Interviewer: The target is ribosome-binding factor A from Myxococcota, possibly a single domain of it.

Target sequence: MSERTQKVEQVLRREIAALLLRGELRDPRLQPIAAISITGVKVSPDLSSARVFVDALPGQVDLKKVLAGLNAGAGVLRAAVGRSVRLKRTPSLRFEADESIASGTAVEVLLAQIAADAKAQASAEADATGGPTDDAAPDPDED

Starting minibinder: DLSDVLDLYVDFIEELVEDYPLSPAEMLKRIDDFLDEKERKLLSKAKSPEEAALIKESVRFLYRNRFIMVEAYREERRLRQ

Here is the predicted structure of the unmutated complex.
């Protein structure tokens, strides 16, 4: 039972993600689609409903708007899943933020960025005091 | 910039899933090498700390989702069959 449920959840996760990549939903809130990741699915024991967890890249898409767009298209996605995957029931879909991203991974990314910025600042201060002078400025050729 | 990282990654991963079957470990190694190289290159050309932070955030998003994204692109290709 638990292993079977986990297999259904993996199938749904992959299939929903693939359908989004194919452009099944045209909602502009979902562009660019590469900035949106379907990270997990939890199905109810009777397979009547599924919670679909979403990660989104800040600065490219707005997670709140992404969730609104996905939920607005949930019926379309459910129908497409039913056509492409052989399940005894096709669950209704509800899209939610991935809480592990909000509580763990996002904090870890922020802390890594703060540490990297502090190291870069320390290098810049060493350069200003007569330390090593390499790589003080970005390469201007990007313009 | 940010859109450049996503575009390059999508092109890379689509090519990766088309070439031939690779083990998950082999795919992850190629993805990790690609992201490390592109992060370093883009950061060397970043015009501001704000741009550098956005590059890092984009690369971290791709790292944490790399396995899931591979599976999604493989499945999308299967649907095209």
């Amino acid at each position: 039972m638990s292993e079977r449920t986990q297999k259904v959840e993996q199938v749904l996760r992959r299939e929903i993600a693939a359908l989004l990549l194919r452009g099944e939903l045209r909602d502009p809130r979902l562009q660019p689609i590469a900035a949106i990741s379907i990270t997990g699915v939890k199905v109810s024991p009777d397979l009547s409903s599924a919670r679909v967890f979403v990660d989104a890249l800040p600065g490219q898409v707005d997670l709140k708007k992404v969730l609104a767009g996905l939920n607005a298209g949930a019926g379309v996605l459910r129908a497409a899943v039913g056509r492409s995957v052989r399940l005894k029931r096709t669950p209704s879909l509800r899209f939610e933020a991935d809480e592990s991203i909000a509580s763990g991974t996002a904090v870890e990314v922020l802390l890594a960025q703060i540490a990297a910025d502090a190291k870069a600042q320390a290098s810049a201060e060493a350069d200003a005091t007569g330390g090593p002078t390499d790589d003080a400025a970005p390469d201007p050729d990007e313009d | 910039d940010l859109s450049d990282v996503l575009d390059l990654y999508v092109d890379f991963i689509e090519e990766l899933v088309e070439d031939y079957p690779l083990s998950p470990a082999e795919m992850l190694k190629r993805i990790d090498d690609f992201l490390d190289e592109k992060e370093r290159k883009l950061l060397s050309k970043a015009k501001s700390p704000e741009e550098a932070a956005l590059i890092k955030e984009s690369v971290r998003f791709l790292y944490r989702n790399r396995f899931i994204m591979v599976e999604a692109y493989r499945e999308e290709r299967r649907l095209r069959q």

Where do they meet?

Designer: All structures and binding outcomes here are computed predictions, not measurements. The binder's third helix lies across the target's strands, near S37, D55 and L57, and reaches a target helix bearing R13, E15 and R22. The binder's first helix also touches the L57 end.

Interviewer: How does the first trial, K45W/F61I, fare?

Designer: It ranks far below the starting design, our incumbent. Binder F61, in helix 3, rests against target A35 to S37 and D55 to L57, while K45, in helix 2, has no stable contact. The variant has no reliable placement. Isoleucine may be too small for that broad patch, though the tryptophan could also be responsible.

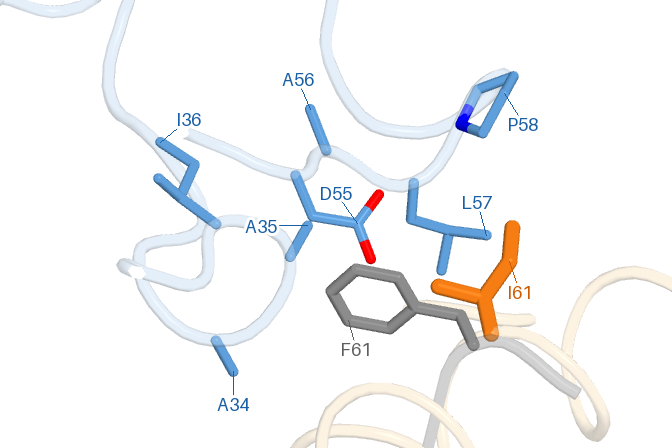
F61I near target A35, D55 and L57, with the old side chain gray, the new one orange and target residues blue. The close-ups each come from a single predicted structure, whose polar contacts are dashed; the text goes by what most predictions agree on, which may be fewer bonds.

Interviewer: What about K45R/E75K?

Designer: Predicted binding is greatly reduced. Binder position 45 still makes no lasting contact. In helix 3, K75 replaces a like-charge pairing with a salt bridge to target E15, which looks favorable, while binder F61 loses target I36. These contacts don't explain so large a drop.

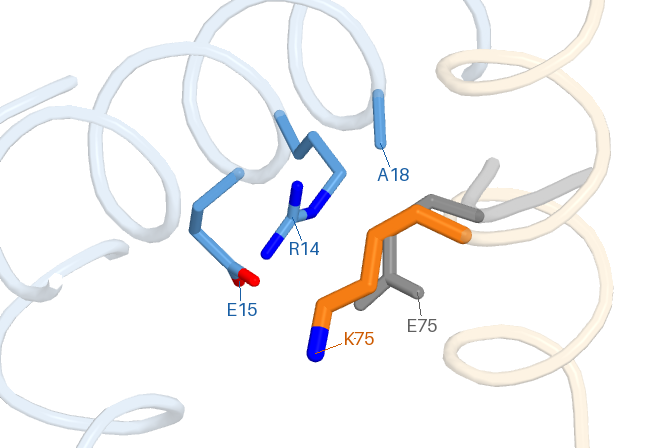
E75K beside target R14, E15 and A18.

Interviewer: And L6I/E76V?

Designer: It ranks much lower. In the incumbent, helix 1's L6 touches target A35, L57 and Q60, and helix 3's E76 lies against target A18, L21 and R22. The variant's position is uncertain. Both replacements branch near the backbone, which may suit these helices poorly.

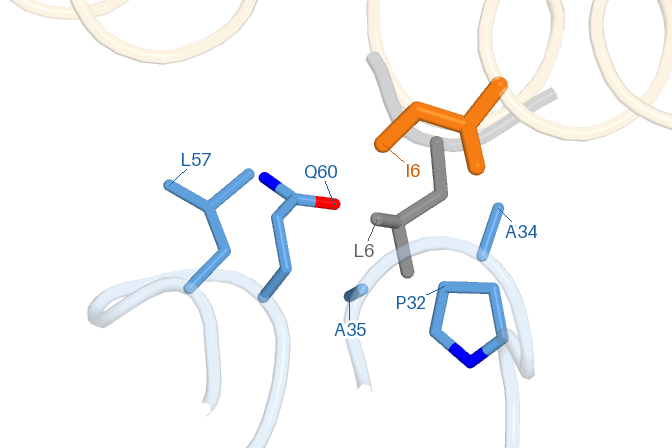
L6I near target A35, L57 and Q60.

Interviewer: What does N65I/E75K do?

Designer: It is expected to reduce affinity sharply, and no dependable pose emerges. Binder N65, in helix 3, hydrogen-bonds to target S37 and D55, which an isoleucine side chain cannot do. That is a plausible cost, but E75K may contribute too.

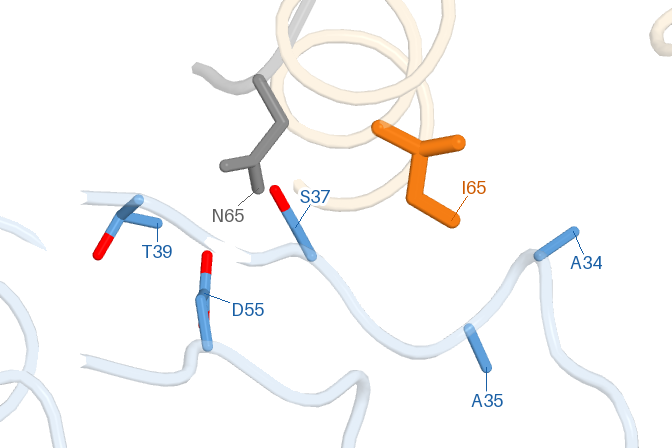
N65I beside target S37, T39 and D55.

Interviewer: How about S58M/R64H, both in helix 3?

Designer: The modelled interaction gets much weaker. Binder S58 only grazes target L57, but R64 forms a salt bridge with target D55 and touches I101. Histidine, shorter and mostly neutral, probably cannot replace that bridge, although the variant's pose is too uncertain to tell.

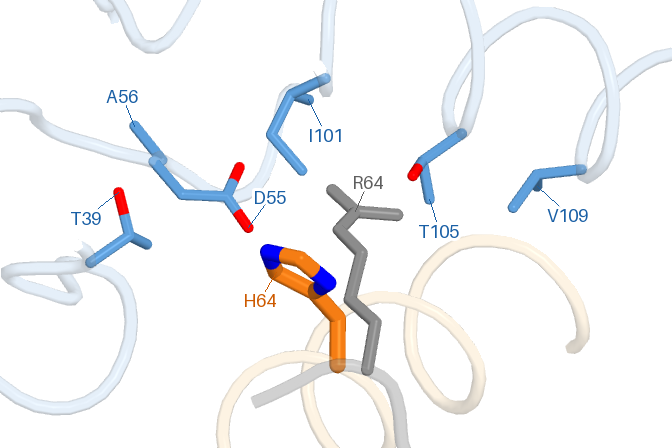
R64H near target D55 and I101.

Interviewer: What happens with L6I/L79A?

Designer: Predicted binding falls steeply, leaving no clear placement. Binder L79, near the end of helix 3, lies against target E15, A18 and R22, and alanine offers much less packing surface. With L6I also present, both ends of the interface may suffer.

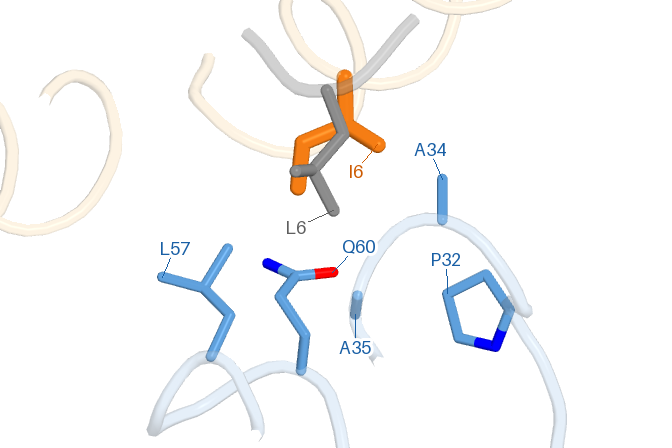
L6I among target P32, A34, A35, L57 and Q60.

Interviewer: And I68V/E71R, midway along helix 3?

Designer: That ranks far lower, with no trustworthy pose. In the incumbent, I68 touches target T39, while E71 pairs with target R13 and rests against R14. Valine shortens the reach toward T39, and arginine beside two target arginines probably brings repulsion.

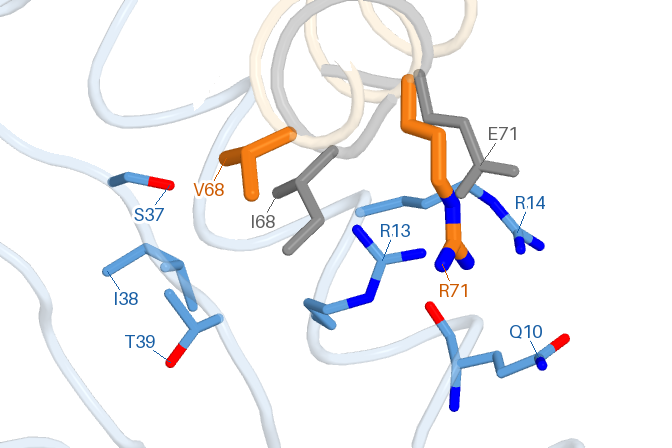
I68V/E71R near target R13, R14 and T39.

Interviewer: What comes of L6M/R64K?

Designer: A large loss of predicted binding. Binder M6 trades target A35 for A34, and K64 keeps the bridge to target D55 but loses I101. Binder M69 gains target L21, yet N65's bond to target D55 disappears, as do I68's contact with target T39 and L79's with target E15. Even conservative changes apparently disturb distant contacts.

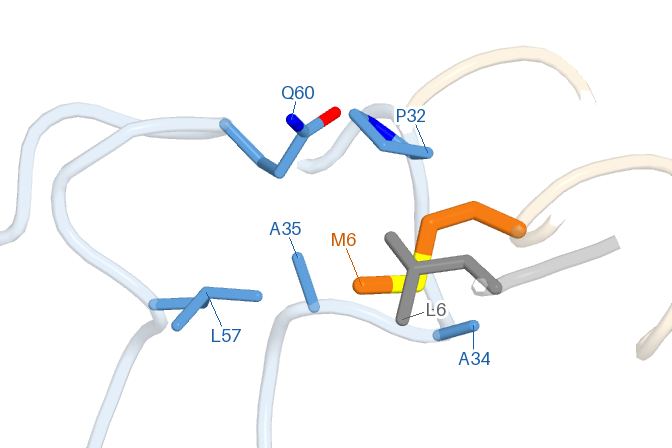
L6M beside target A34, A35, L57 and Q60.

Interviewer: Where does N65Q/I68S rank?

Designer: Far below the incumbent. The longer binder Q65 still bonds to target S37 but exchanges D55 for the backbone of A34. Binder S68 gives up packing against target T39 for a hydrogen bond to R13, and binder E76 loses target L21. The new bonds seemingly don't compensate.

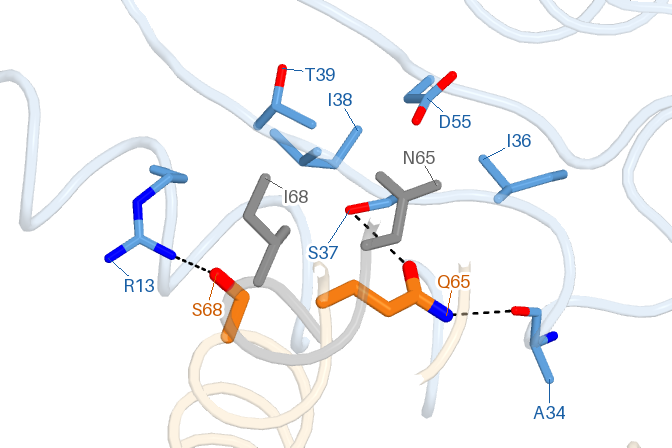
N65Q/I68S near target R13, A34, S37, T39 and D55.

Interviewer: What about F61W/E76A?

Designer: The modelled interaction is much weaker. Binder W61 trades target I36 for P58 and hydrogen-bonds to D55 and the backbone of A56. Binder A76 no longer reaches target R22. The pose shifts, removing N65's packing against target S37 and E75's against target E15. Losses along the helix may outweigh the new bonds.

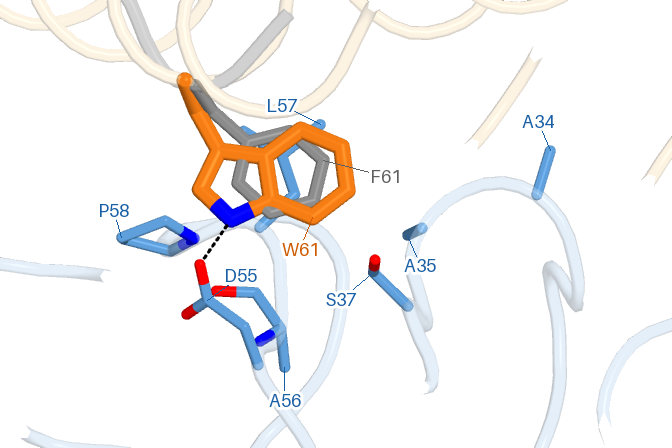
F61W beside target D55, A56, L57 and P58.

Interviewer: And F61W/L62F?

Designer: Predicted binding is improved, making this the new incumbent. Binder W61 again reaches target P58, now bonding to the backbone of D55. Its neighbor F62 meets target L57, where leucine had no stable contact. As the pose shifts, binder L6 exchanges target Q60 for P32 and A34, while A72 loses target A17 and E75 stops packing against target E15. The two aromatics may cover the L57 patch better. Since W61 also appears in the previous trial, its companion change evidently matters.

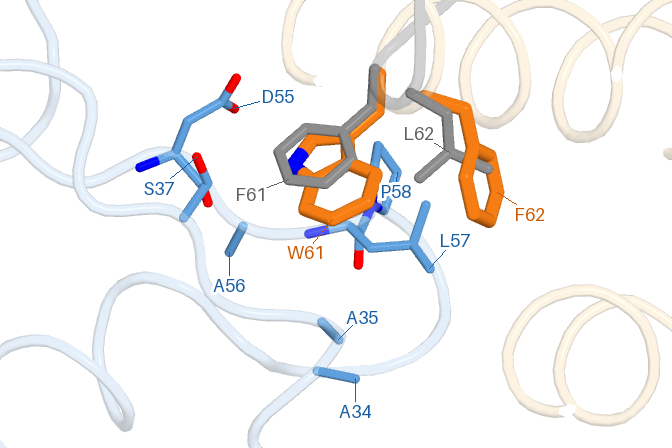
F61W/L62F near target A35, D55, L57 and P58.

Interviewer: On that background, what does D36R/E57D do?

Designer: It ranks lower. Binder position 36, in helix 2, has no persistent contact either way. In helix 3, shortening E57 to aspartate removes its contact with target P58. Aspartate's poorer fit in helices could matter, as could the charge reversal at 36.

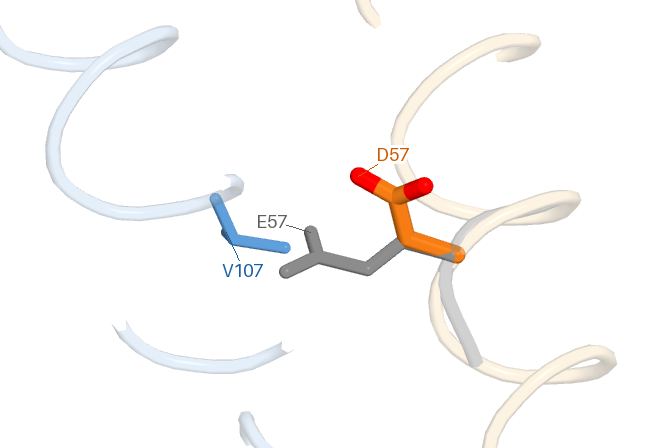
E57D shown with target V107.

Interviewer: How does L2I/I68F fare?

Designer: It is expected to enhance affinity, and both changes carry forward. In helix 1, binder I2 keeps target Q60 and adds L57. Binder F68 keeps target T39 and adds R13, and binder A72 regains target A17. An aromatic ring can lie favorably against arginine, but either change could supply the gain.

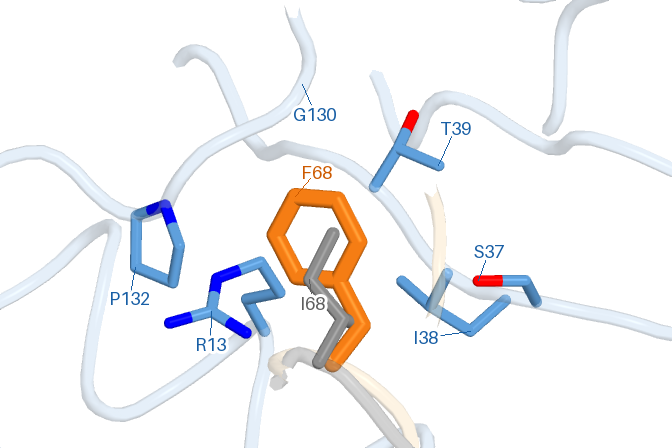
I68F near target R13, S37 and T39.

Interviewer: What happens with Y63K/E76A?

Designer: Predicted binding drops far below the new incumbent's. Binder position 63, in helix 3, has no regular contact before or after, and A76 again loses target R22. The pose moves: binder W61's bond switches from the target's D55 backbone to A56's, binder N65 loses its bond to D55, and binder F68 leaves target T39 for A17 and S37. Two large losses make E76A suspect, without isolating it.

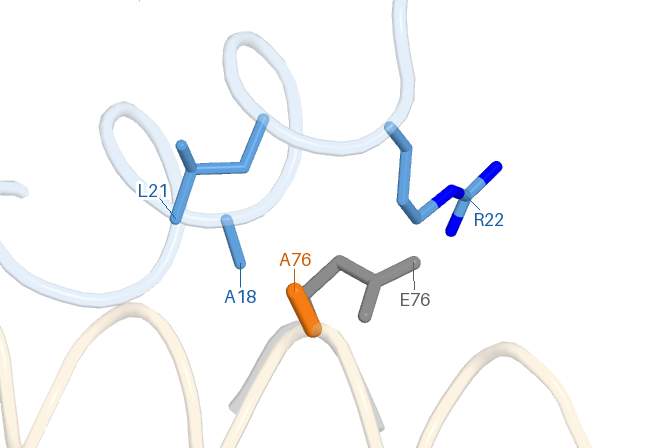
E76A beside target A18, L21 and R22.

Interviewer: And S3M/L6Y, in helix 1?

Designer: It ranks much lower. Binder M3 settles against target Q60, which serine only brushed, but Y6 loses target L57. The pose shifts, and binder W61's bond again moves to the target's A56 backbone. Tyrosine may be too bulky to sit as leucine does.

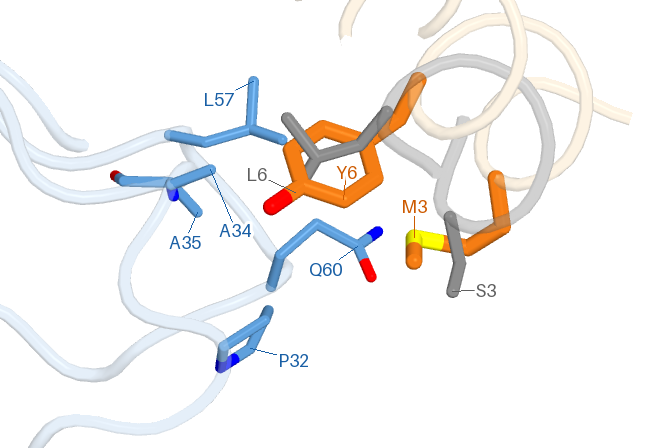
S3M/L6Y near target P32, A34, A35, L57 and Q60.

Interviewer: What about R74E/L79S?

Designer: The modelled interaction weakens greatly, and the placement becomes unreliable. Binder R74, in helix 3, has no consistent target contact, while L79 rests against target E15 and R22. Serine may forfeit that packing, and the charge reversal might unsettle a helix already rich in glutamate.

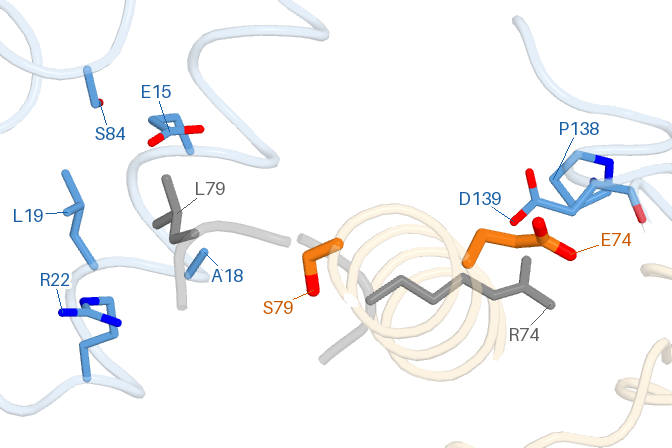
R74E/L79S shown with target E15, A18 and R22.

Interviewer: And E57I/L79Y?

Designer: Predicted binding is essentially unchanged, so the incumbent stays. Binder I57 only skims target P58, while Y79 keeps target E15 and R22, adds A18 and hydrogen-bonds to E15. Both changes may be neutral, or a gain may offset a loss.

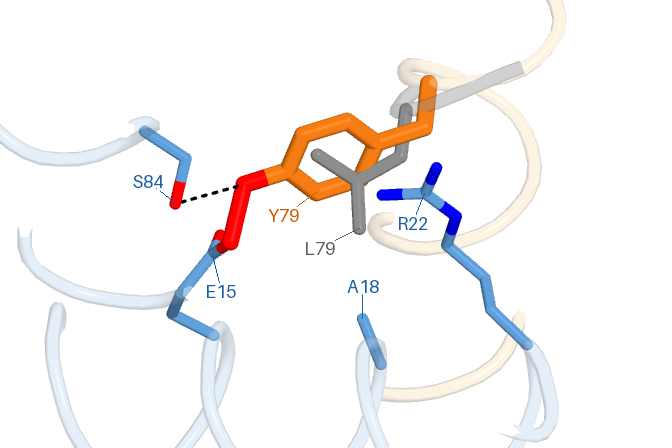
L79Y beside target E15, A18 and R22.

Interviewer: Which design ranks highest overall?

Designer: The one carrying L2I/F61W/L62F/I68F. It ranks far above the start, and its interface is predicted with confidence.

Final sequence: DISDVLDLYVDFIEELVEDYPLSPAEMLKRIDDFLDEKERKLLSKAKSPEEAALIKESVRWFYRNRFFMVEAYREERRLRQ

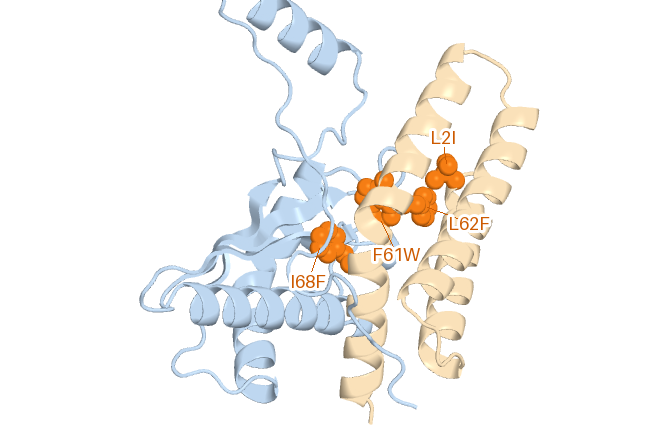
The final complex, with the target pale blue, the binder pale orange and side chains that differ from the start as orange spheres.

Interviewer: So what does this target want from a binder?

Designer: The predictions favor hydrophobic cover around target L57, supplied by binder I2, L6, W61 and F62, with the tryptophan bonding to the target's D55 backbone. Beside that, they favor precise polar partners: binder R64 for target D55, and binder N65 for target S37 and D55. Toward the target helix, they favor an aromatic at binder 68 and an acid at 71, both meeting target R13. Long side chains at binder 76 and 79 reach target R22, while binder R78, never varied, pairs with target E15.

Because the changes come in pairs, individual preferences remain inferences. Still, the predictions argue against shrinking binder 61, 68, 76 or 79, replacing L6, R64 or N65, and putting a positive charge at 71. They also caution against trusting one new salt bridge or hydrogen bond, since several variants gain one and rank far lower.